# Editing a minibinder against a bacterial TIGR00725 family protein

An arginine projects from a helix of the target, a bacterial TIGR00725 family protein, on a surface it shares with glutamines, other charged residues and an exposed leucine. The structures and binding outcomes here are computational predictions, and none has been measured by experiment.

Target sequence: MSKNKKVIISVIGGHDRDLKVEQLAHDIGKIIAKMDAVLVCGGLEGVMEAAARGCQQAGGTTIGLLPGTNKADANQYIEIALPTSIGYARNAMVACCADIIVALAGSHGTSCEISYGLVYKKPVIDLGGWNRKGMIKVKNLKEAETEIRKLIREISGE

Starting binder: SEEDNDGNVPGARALKFVVPNATKEQAKIILRRIKNMINKVERKYEVFILLKSEMEGGDLLIRAEIAREEGMSEEALAEIVELVRRETEAITN

The predicted pose of the binder on its target:
Amino acid sequence: MSKNKKVIISVIGGHDRDLKVEQLAHDIGKIIAKMDAVLVCGGLEGVMEAAARGCQQAGGTTIGLLPGTNKADANQYIEIALPTSIGYARNAMVACCADIIVALAGSHGTSCEISYGLVYKKPVIDLGGWNRKGMIKVKNLKEAETEIRKLIREISGE
Amino acid sequence: SEEDNDGNVPGARALKFVVPNATKEQAKIILRRIKNMINKVERKYEVFILLKSEMEGGDLLIRAEIAREEGMSEEALAEIVELVRRETEAITN
């Protein structure tokens, strides 16, 4: 970072309490922390909570953009809880604030965030089997880590 | 309270608990305490634990799925599973 700006990495995914998906989210959170990037998510449960937990456990900074008005709605691993009061429209903010988006498995809300990311021309890493045109497809955690590192270097001007 | 390994993760273990007649406020307190314990276990043993819960007919149903890390012995996993079982029972009883 030539200007001491931290890279913002948004993690998006669903609420389908699946061990494999959430373990992957947790590991992505650790990776974000180890790269000295800031994790942003919707601040609620599922993938968001698992990623925030991994990031916090590895000493990273976690920000939650909440749909409602109450900071207490954030999961306990969110360090900086930001209520937006705009409901589902907050999904656009999760995508827009990101330098990099990591998408895990999810449903309609995640699909919406992917679409915003693509419209805003953000790099959107597909770690969730989305297979949508314009995303950066990766097969596993190791490939995701490699792609994130590459993108951070490009953002910083290496 | 042990159950199947239907998570398709080799070596993963699952625990189930029932807290009968829990109010919503009691469930919040119990789950917060369990989450705090899980966070400590994950940090100490470098494992991942998925906690699921739901309210059914006035009962709080809790499921903890413990993922085995690569290189972890079966004995180490069994020790972690027993620790989580014991601590969760202490919180829920």

Each round edits the incumbent, the best design so far, and is compared with it.

## Glu42→Lys

Q: What does Glu42→Lys do in the binder's first helix?

A: It ranks worse and is dropped. Glu42 lies against target Arg53, forms a salt bridge with it and hydrogen-bonds to target Gln57. Lysine pairs with target Glu49 instead, and the binder shifts, its Lys35 leaving Glu49 for target Glu45. The reversed charge probably fits poorly beside the arginine.

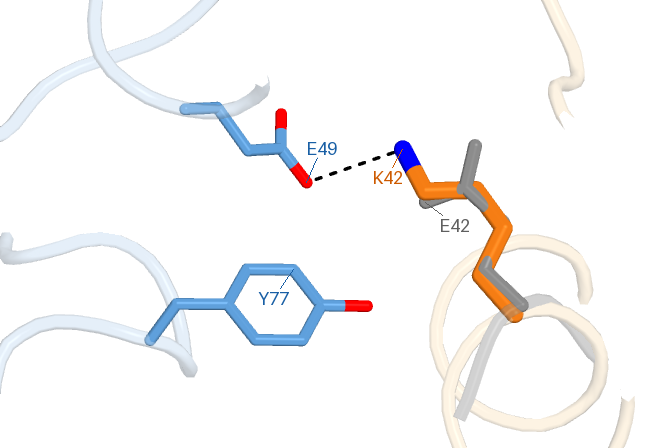
Glu42→Lys near target Glu49 and Tyr77 (blue), with the old side chain (gray) overlaid on the pose of the new one (orange). Each close-up shows one of several predicted models, with close polar atoms joined by dashes; the text follows the consensus of the predictions, so the two can differ.

## Glu42→Leu

Q: How does Glu42→Leu, an uncharged replacement, fare?

A: It is computed to be strongly unfavorable, and the model finds no reliable placement for the binder. Leucine can form neither the salt bridge to target Arg53 nor the side-chain hydrogen bond to target Gln57, which likely explains the result.

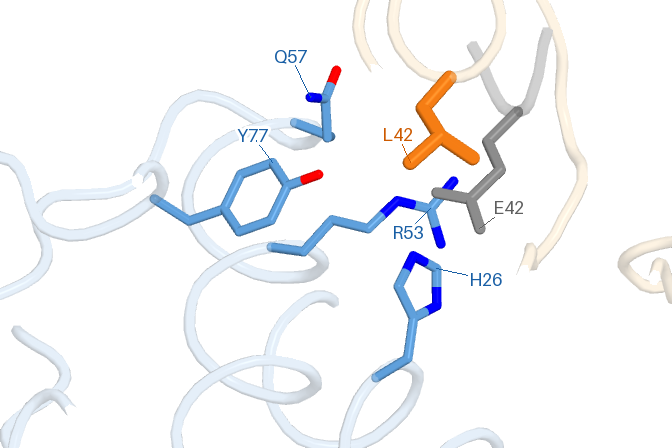
Glu42→Leu with target His26, Arg53, Gln57 and Tyr77.

## Lys35→His

Q: What follows from Lys35→His, earlier in the same helix?

A: Computed binding is about unchanged, so the incumbent stays. Histidine still rests against target Gln76 and trades the salt bridge with target Glu49 for a hydrogen bond to target Tyr77. One polar contact may compensate for the other.

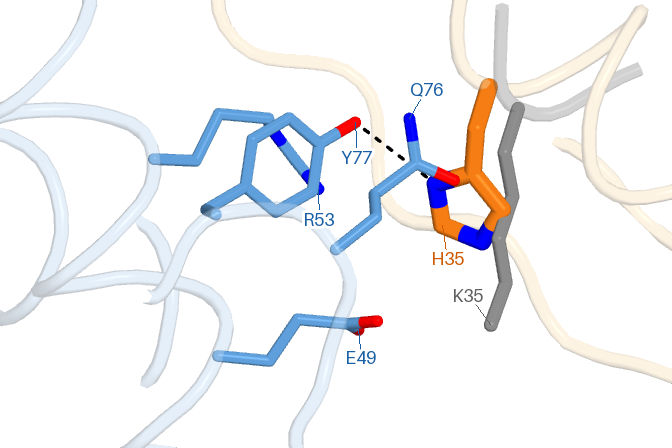
Lys35→His with target Glu49, Arg53, Gln76 and Tyr77.

## Leu50→Arg

Q: What about Leu50→Arg, in the binder's third strand?

A: This variant is far less likely to bind, by the model, and its position is uncertain. Leu50 nestles among target Arg17, Asp18, Leu19 and Glu22. A long, charged side chain probably disrupts that close packing.

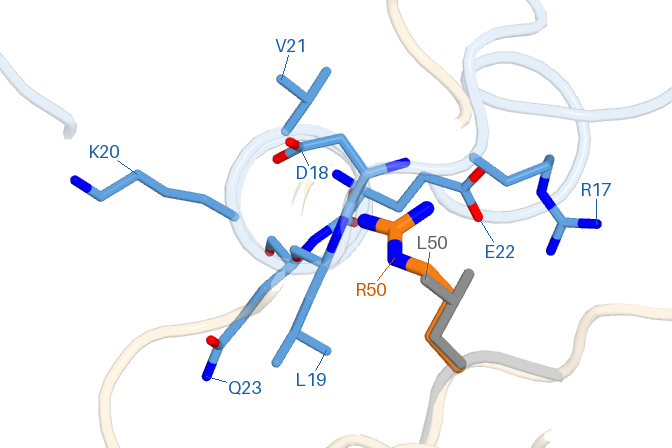
Leu50→Arg overlaid on the earlier pose, beside target Arg17 through Gln23.

## Ala12→Leu, Asn39→Arg, Lys52→Arg, Glu69→Gln

Q: How do Ala12→Leu and Glu69→Gln in loops combine with helical Asn39→Arg and strand edit Lys52→Arg?

A: Computed binding goes down sharply, leaving no dependable model of the complex. In the incumbent, Asn39, Lys52 and Glu69 hydrogen-bond to the target's Gln57, Arg17 backbone and Gln23, respectively, while Ala12 grazes target Leu19. No single edit can be blamed.

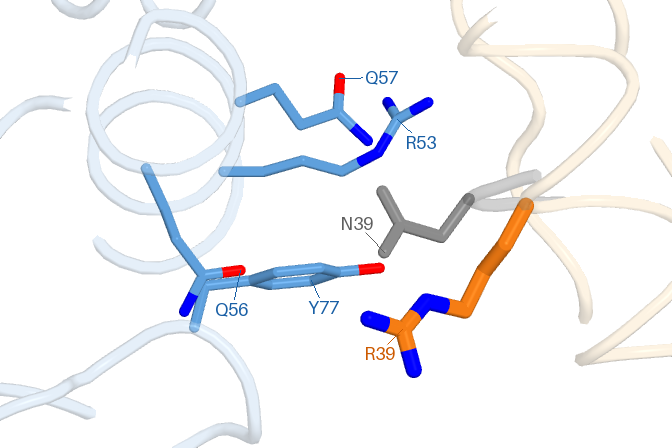
Asn39→Arg with target Arg53, Gln56, Gln57 and Tyr77.

## Ala14→Val, Glu42→Leu, Leu50→Val, Ile80→Val

Q: What happens when Glu42→Leu and Leu50→Val join Ala14→Val in the second strand and Ile80→Val in the second helix?

A: The set ranks worse. Leu42 still touches target Arg53 but has no salt bridge, and the shorter Val50 reaches only target Leu19. The binder shifts, and its Lys35 and Asn36 lose target Gln76. Binder positions 14 and 80 make no lasting contact, and it is unclear why this set suffers less than Glu42→Leu alone.

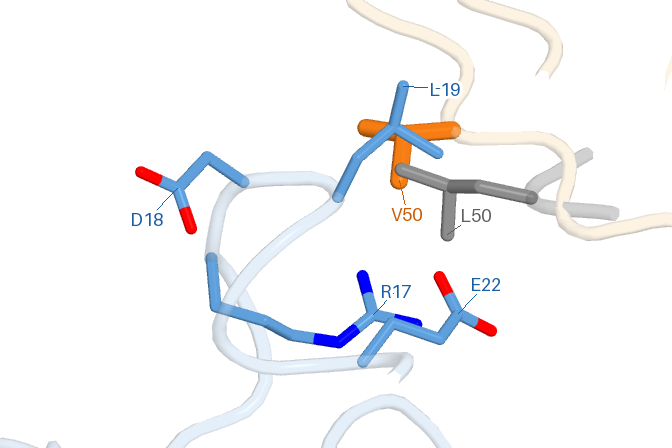
Leu50→Val with target Arg17, Asp18, Leu19 and Glu22.

## Ala12→Ile

Q: What does Ala12→Ile do in the binder's opening loop?

A: It is predicted to stabilize the complex and is carried forward. Alanine only brushes target Leu19, whereas isoleucine packs against it. The added hydrophobic contact seems to outweigh binder Val9 leaving Leu19 and binder Glu69 losing its hydrogen bond to target Gln23.

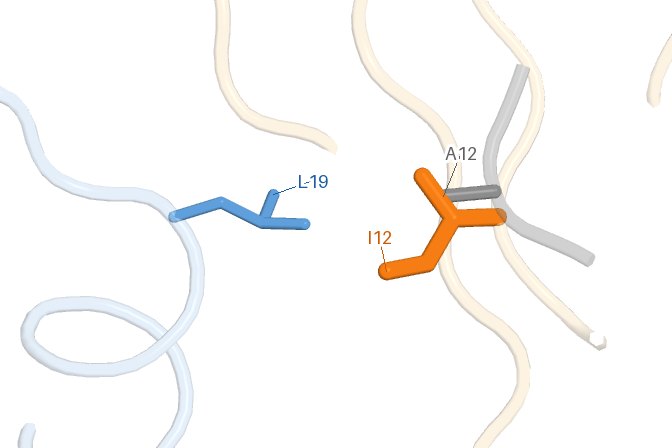
Ala12→Ile beside target Leu19.

## Asn39→Asp, Glu42→Lys, Arg43→Lys, Leu50→Val

Q: How do the first-helix edits Asn39→Asp, Glu42→Lys and Arg43→Lys fare with Leu50→Val?

A: They rank far worse. In a shifted complex, Lys42 pairs with target Glu49, Asp39 sits near that same negative charge, and binder residue 43 moves from target Gln57 to Gln76. Val50 loses target Glu22. The shift resembles that of Glu42→Lys alone, suggesting that this edit contributes.

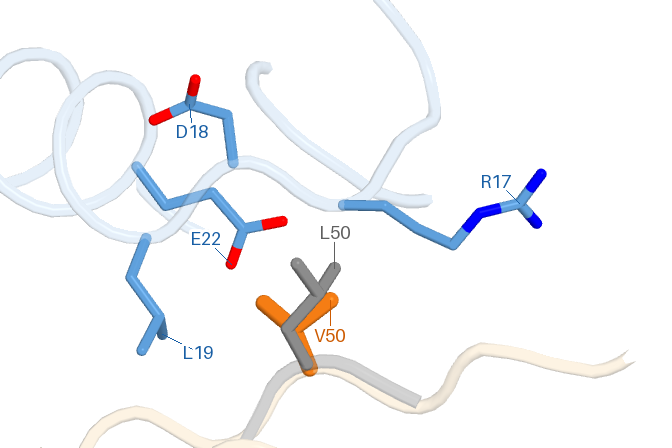
Leu50→Val, old binder overlaid on the new pose, with target Arg17, Asp18, Leu19 and Glu22.

## Gly7→Thr

Q: What is the effect of Gly7→Thr in the opening loop?

A: It is computed to be roughly neutral and is not kept. Neither glycine nor threonine holds a contact with the target in this setting.

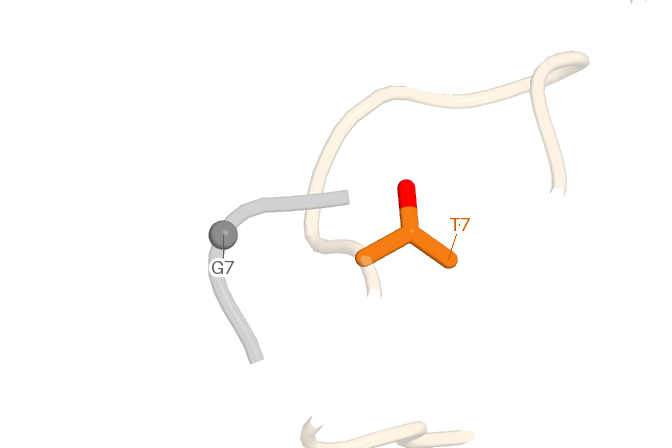
Gly7→Thr, old binder overlaid on the new pose, with no target residue nearby.

## Glu69→Lys

Q: How does Glu69→Lys behave in the loop after the binder's fourth strand?

A: Computed binding goes up, making this the incumbent. Glu69 pairs with target Lys30 but lies near the negative target Asp27. Lysine reverses the arrangement, bridging to Asp27 while sitting near Lys30, and adds a hydrogen bond to target His26. Pairing with the aspartate appears to be the better trade.

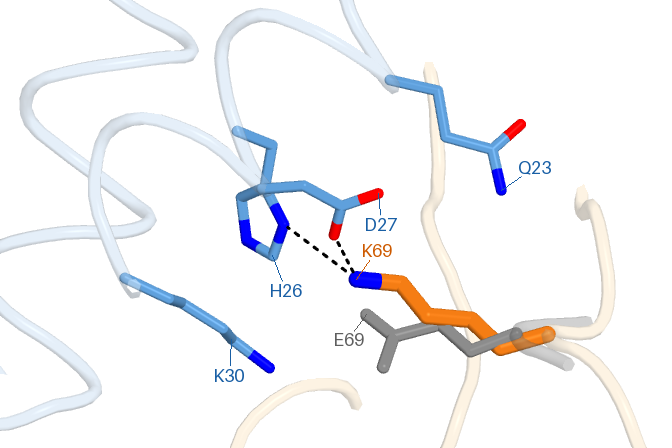
Glu69→Lys with target Gln23, His26, Asp27 and Lys30.

## Lys35→Met

Q: What does Lys35→Met do in the first helix?

A: It is predicted to destabilize the complex greatly, and the binder cannot be placed with confidence. Methionine has similar reach but cannot form lysine's salt bridge with target Glu49. Since histidine is tolerated earlier, the need may be for a polar contact rather than that particular bridge.

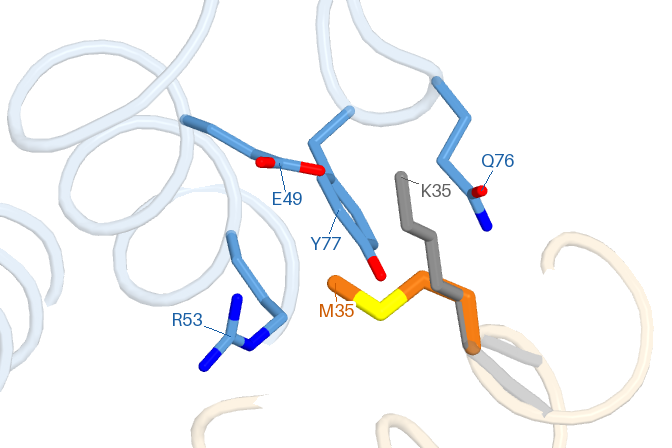
Lys35→Met overlaid on the earlier pose, with target Glu49, Arg53, Gln76 and Tyr77.

## Ile12→Tyr, Glu42→Tyr, Leu50→Ile, Leu51→His

Q: What comes of Ile12→Tyr and Glu42→Tyr together with third-strand Leu50→Ile and Leu51→His?

A: The combination is computed to be very unfavorable, with no trustworthy arrangement. The replaced residues pack around target Leu19, bridge to target Arg53 and make a backbone hydrogen bond with target Arg17. Losing binder Glu42 is a plausible cause, though it is not isolated.

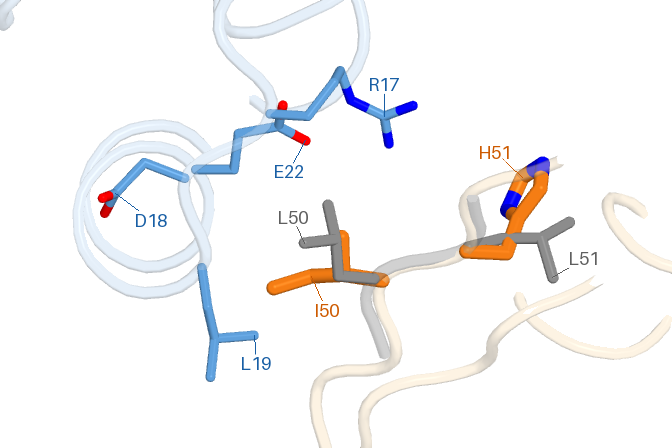
Leu50→Ile and Leu51→His overlaid on the earlier pose, with target Arg17, Asp18, Leu19 and Glu22.

## Gly7→Thr, Ile12→Ala, Asn39→Asp, Ile80→Val

Q: How do loop edits Gly7→Thr and Ile12→Ala combine with helix edits Asn39→Asp and Ile80→Val?

A: The variant is more likely to bind, by the model, and all four edits are kept. Ala12 largely releases target Leu19, binder Thr7 and Val9 settle against it, and binder Asn8 hydrogen-bonds to target Asp18. Val9 also meets target Lys20. Asp39 keeps target Gln57 and Tyr77 but loses Gln56, and Val80 stays out of the interface. The smaller alanine may let the loop approach, although the credit cannot be divided.

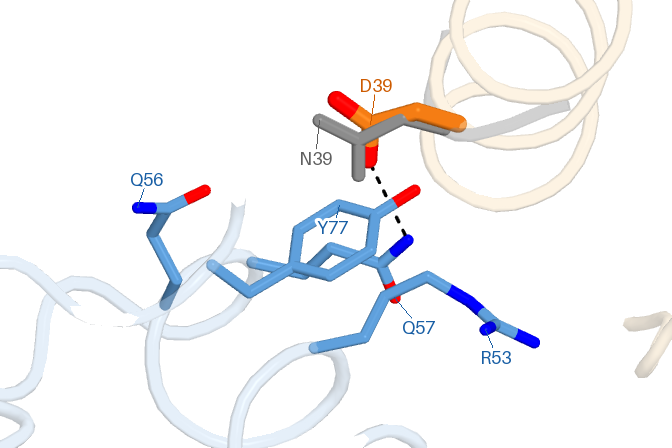
Asn39→Asp with target Arg53, Gln56, Gln57 and Tyr77.

## Asn8→Gly, Glu42→Lys, Ile49→Leu, Leu50→Met

Q: What about Asn8→Gly and Glu42→Lys with third-strand Ile49→Leu and Leu50→Met?

A: Computed binding goes down steeply, and no clear binding geometry emerges. Glycine may forfeit the hydrogen bond to target Asp18, and lysine cannot bridge to target Arg53. The strand edits could also disturb backbone bonding to Arg53 and packing around target Leu19.

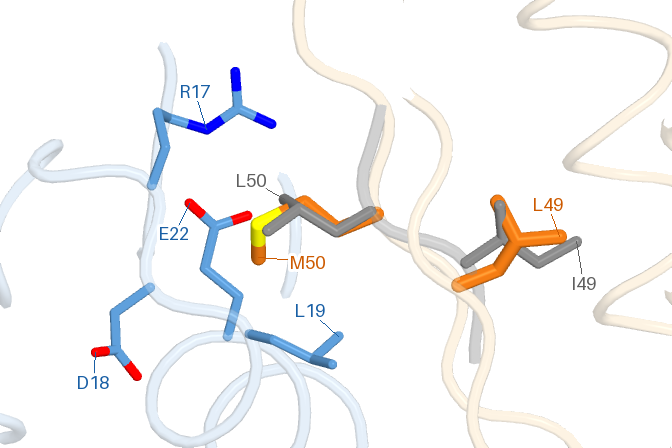
Leu50→Met and Ile49→Leu overlaid on the earlier pose, with target Arg17, Asp18, Leu19 and Glu22.

## Arg32→Pro, Ile49→Leu, Arg68→Lys, Lys69→Thr

Q: How do helical Arg32→Pro, strand edits Ile49→Leu and Arg68→Lys, and loop edit Lys69→Thr fare?

A: They rank worse. Pro32 loses target Gln76, as does binder Lys35, and proline may strain the helix. Thr69 gives up the salt bridge to target Asp27. The strand edits look milder: Leu49 keeps the backbone hydrogen bond to target Arg53, and binder residue 68 still just skims target Gln23.

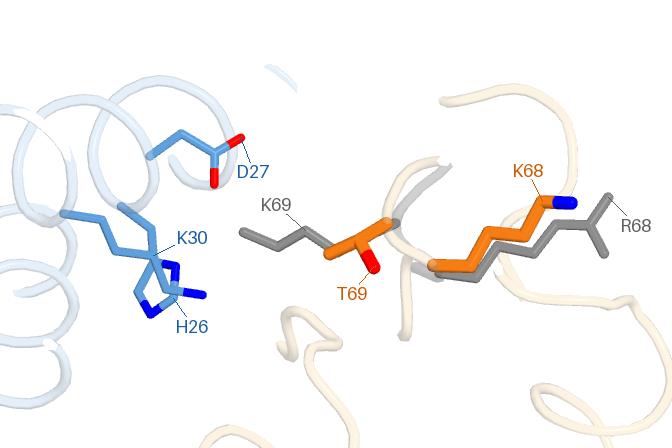
Lys69→Thr and Arg68→Lys with target His26, Asp27 and Lys30.

## Lys28→Arg, Glu42→Lys, Arg43→Lys, Leu50→Val

Q: What happens with first-helix Lys28→Arg, Glu42→Lys and Arg43→Lys, plus Leu50→Val?

A: They are predicted to destabilize the complex severely. The binder shifts, with Lys42 bridging to target Glu49 but lying near the positive target Arg17, while binder Asp39 approaches Glu49. Lys43 loses target Gln57. Val50 keeps its partners and Arg28 has none, so mismatched charges seem the likelier cause.

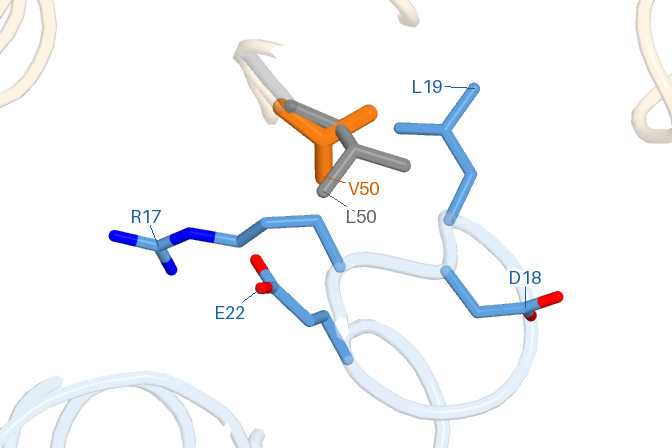
Leu50→Val, old binder overlaid on the new pose, with target Arg17, Asp18, Leu19 and Glu22.

## What this target wants from a binder

The best design carries Gly7→Thr, Asn39→Asp, Glu69→Lys and Ile80→Val, and ranks far better than the start.

Final binder: SEEDNDTNVPGARALKFVVPNATKEQAKIILRRIKNMIDKVERKYEVFILLKSEMEGGDLLIRAEIARKEGMSEEALAEVVELVRRETEAITN

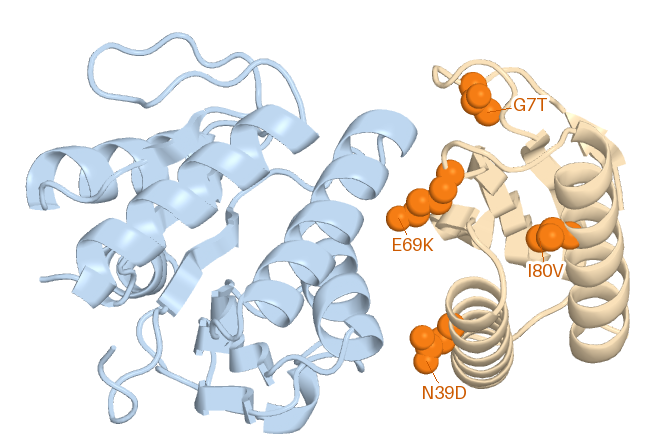
The final complex, target pale blue and binder pale orange, with side chains that differ from the start as orange spheres.

The predictions favor a polar first helix, with glutamate at binder position 42 facing target Arg53 and Gln57, and lysine or histidine at 35 near target Glu49, Gln76 and Tyr77. At binder position 69, they prefer a lysine paired with target Asp27.

They also favor covering target Leu19. Binder Leu50 and the unedited Phe48 do this from the third strand, whose backbone bonds to target Arg17 and Arg53. The opening loop adds either Ile12 or, in the best design, Thr7 and Val9.

The predictions argue against lysine or leucine at binder position 42, methionine at 35 and arginine at 50. Other losing edits appear only in combinations, so their individual costs remain uncertain.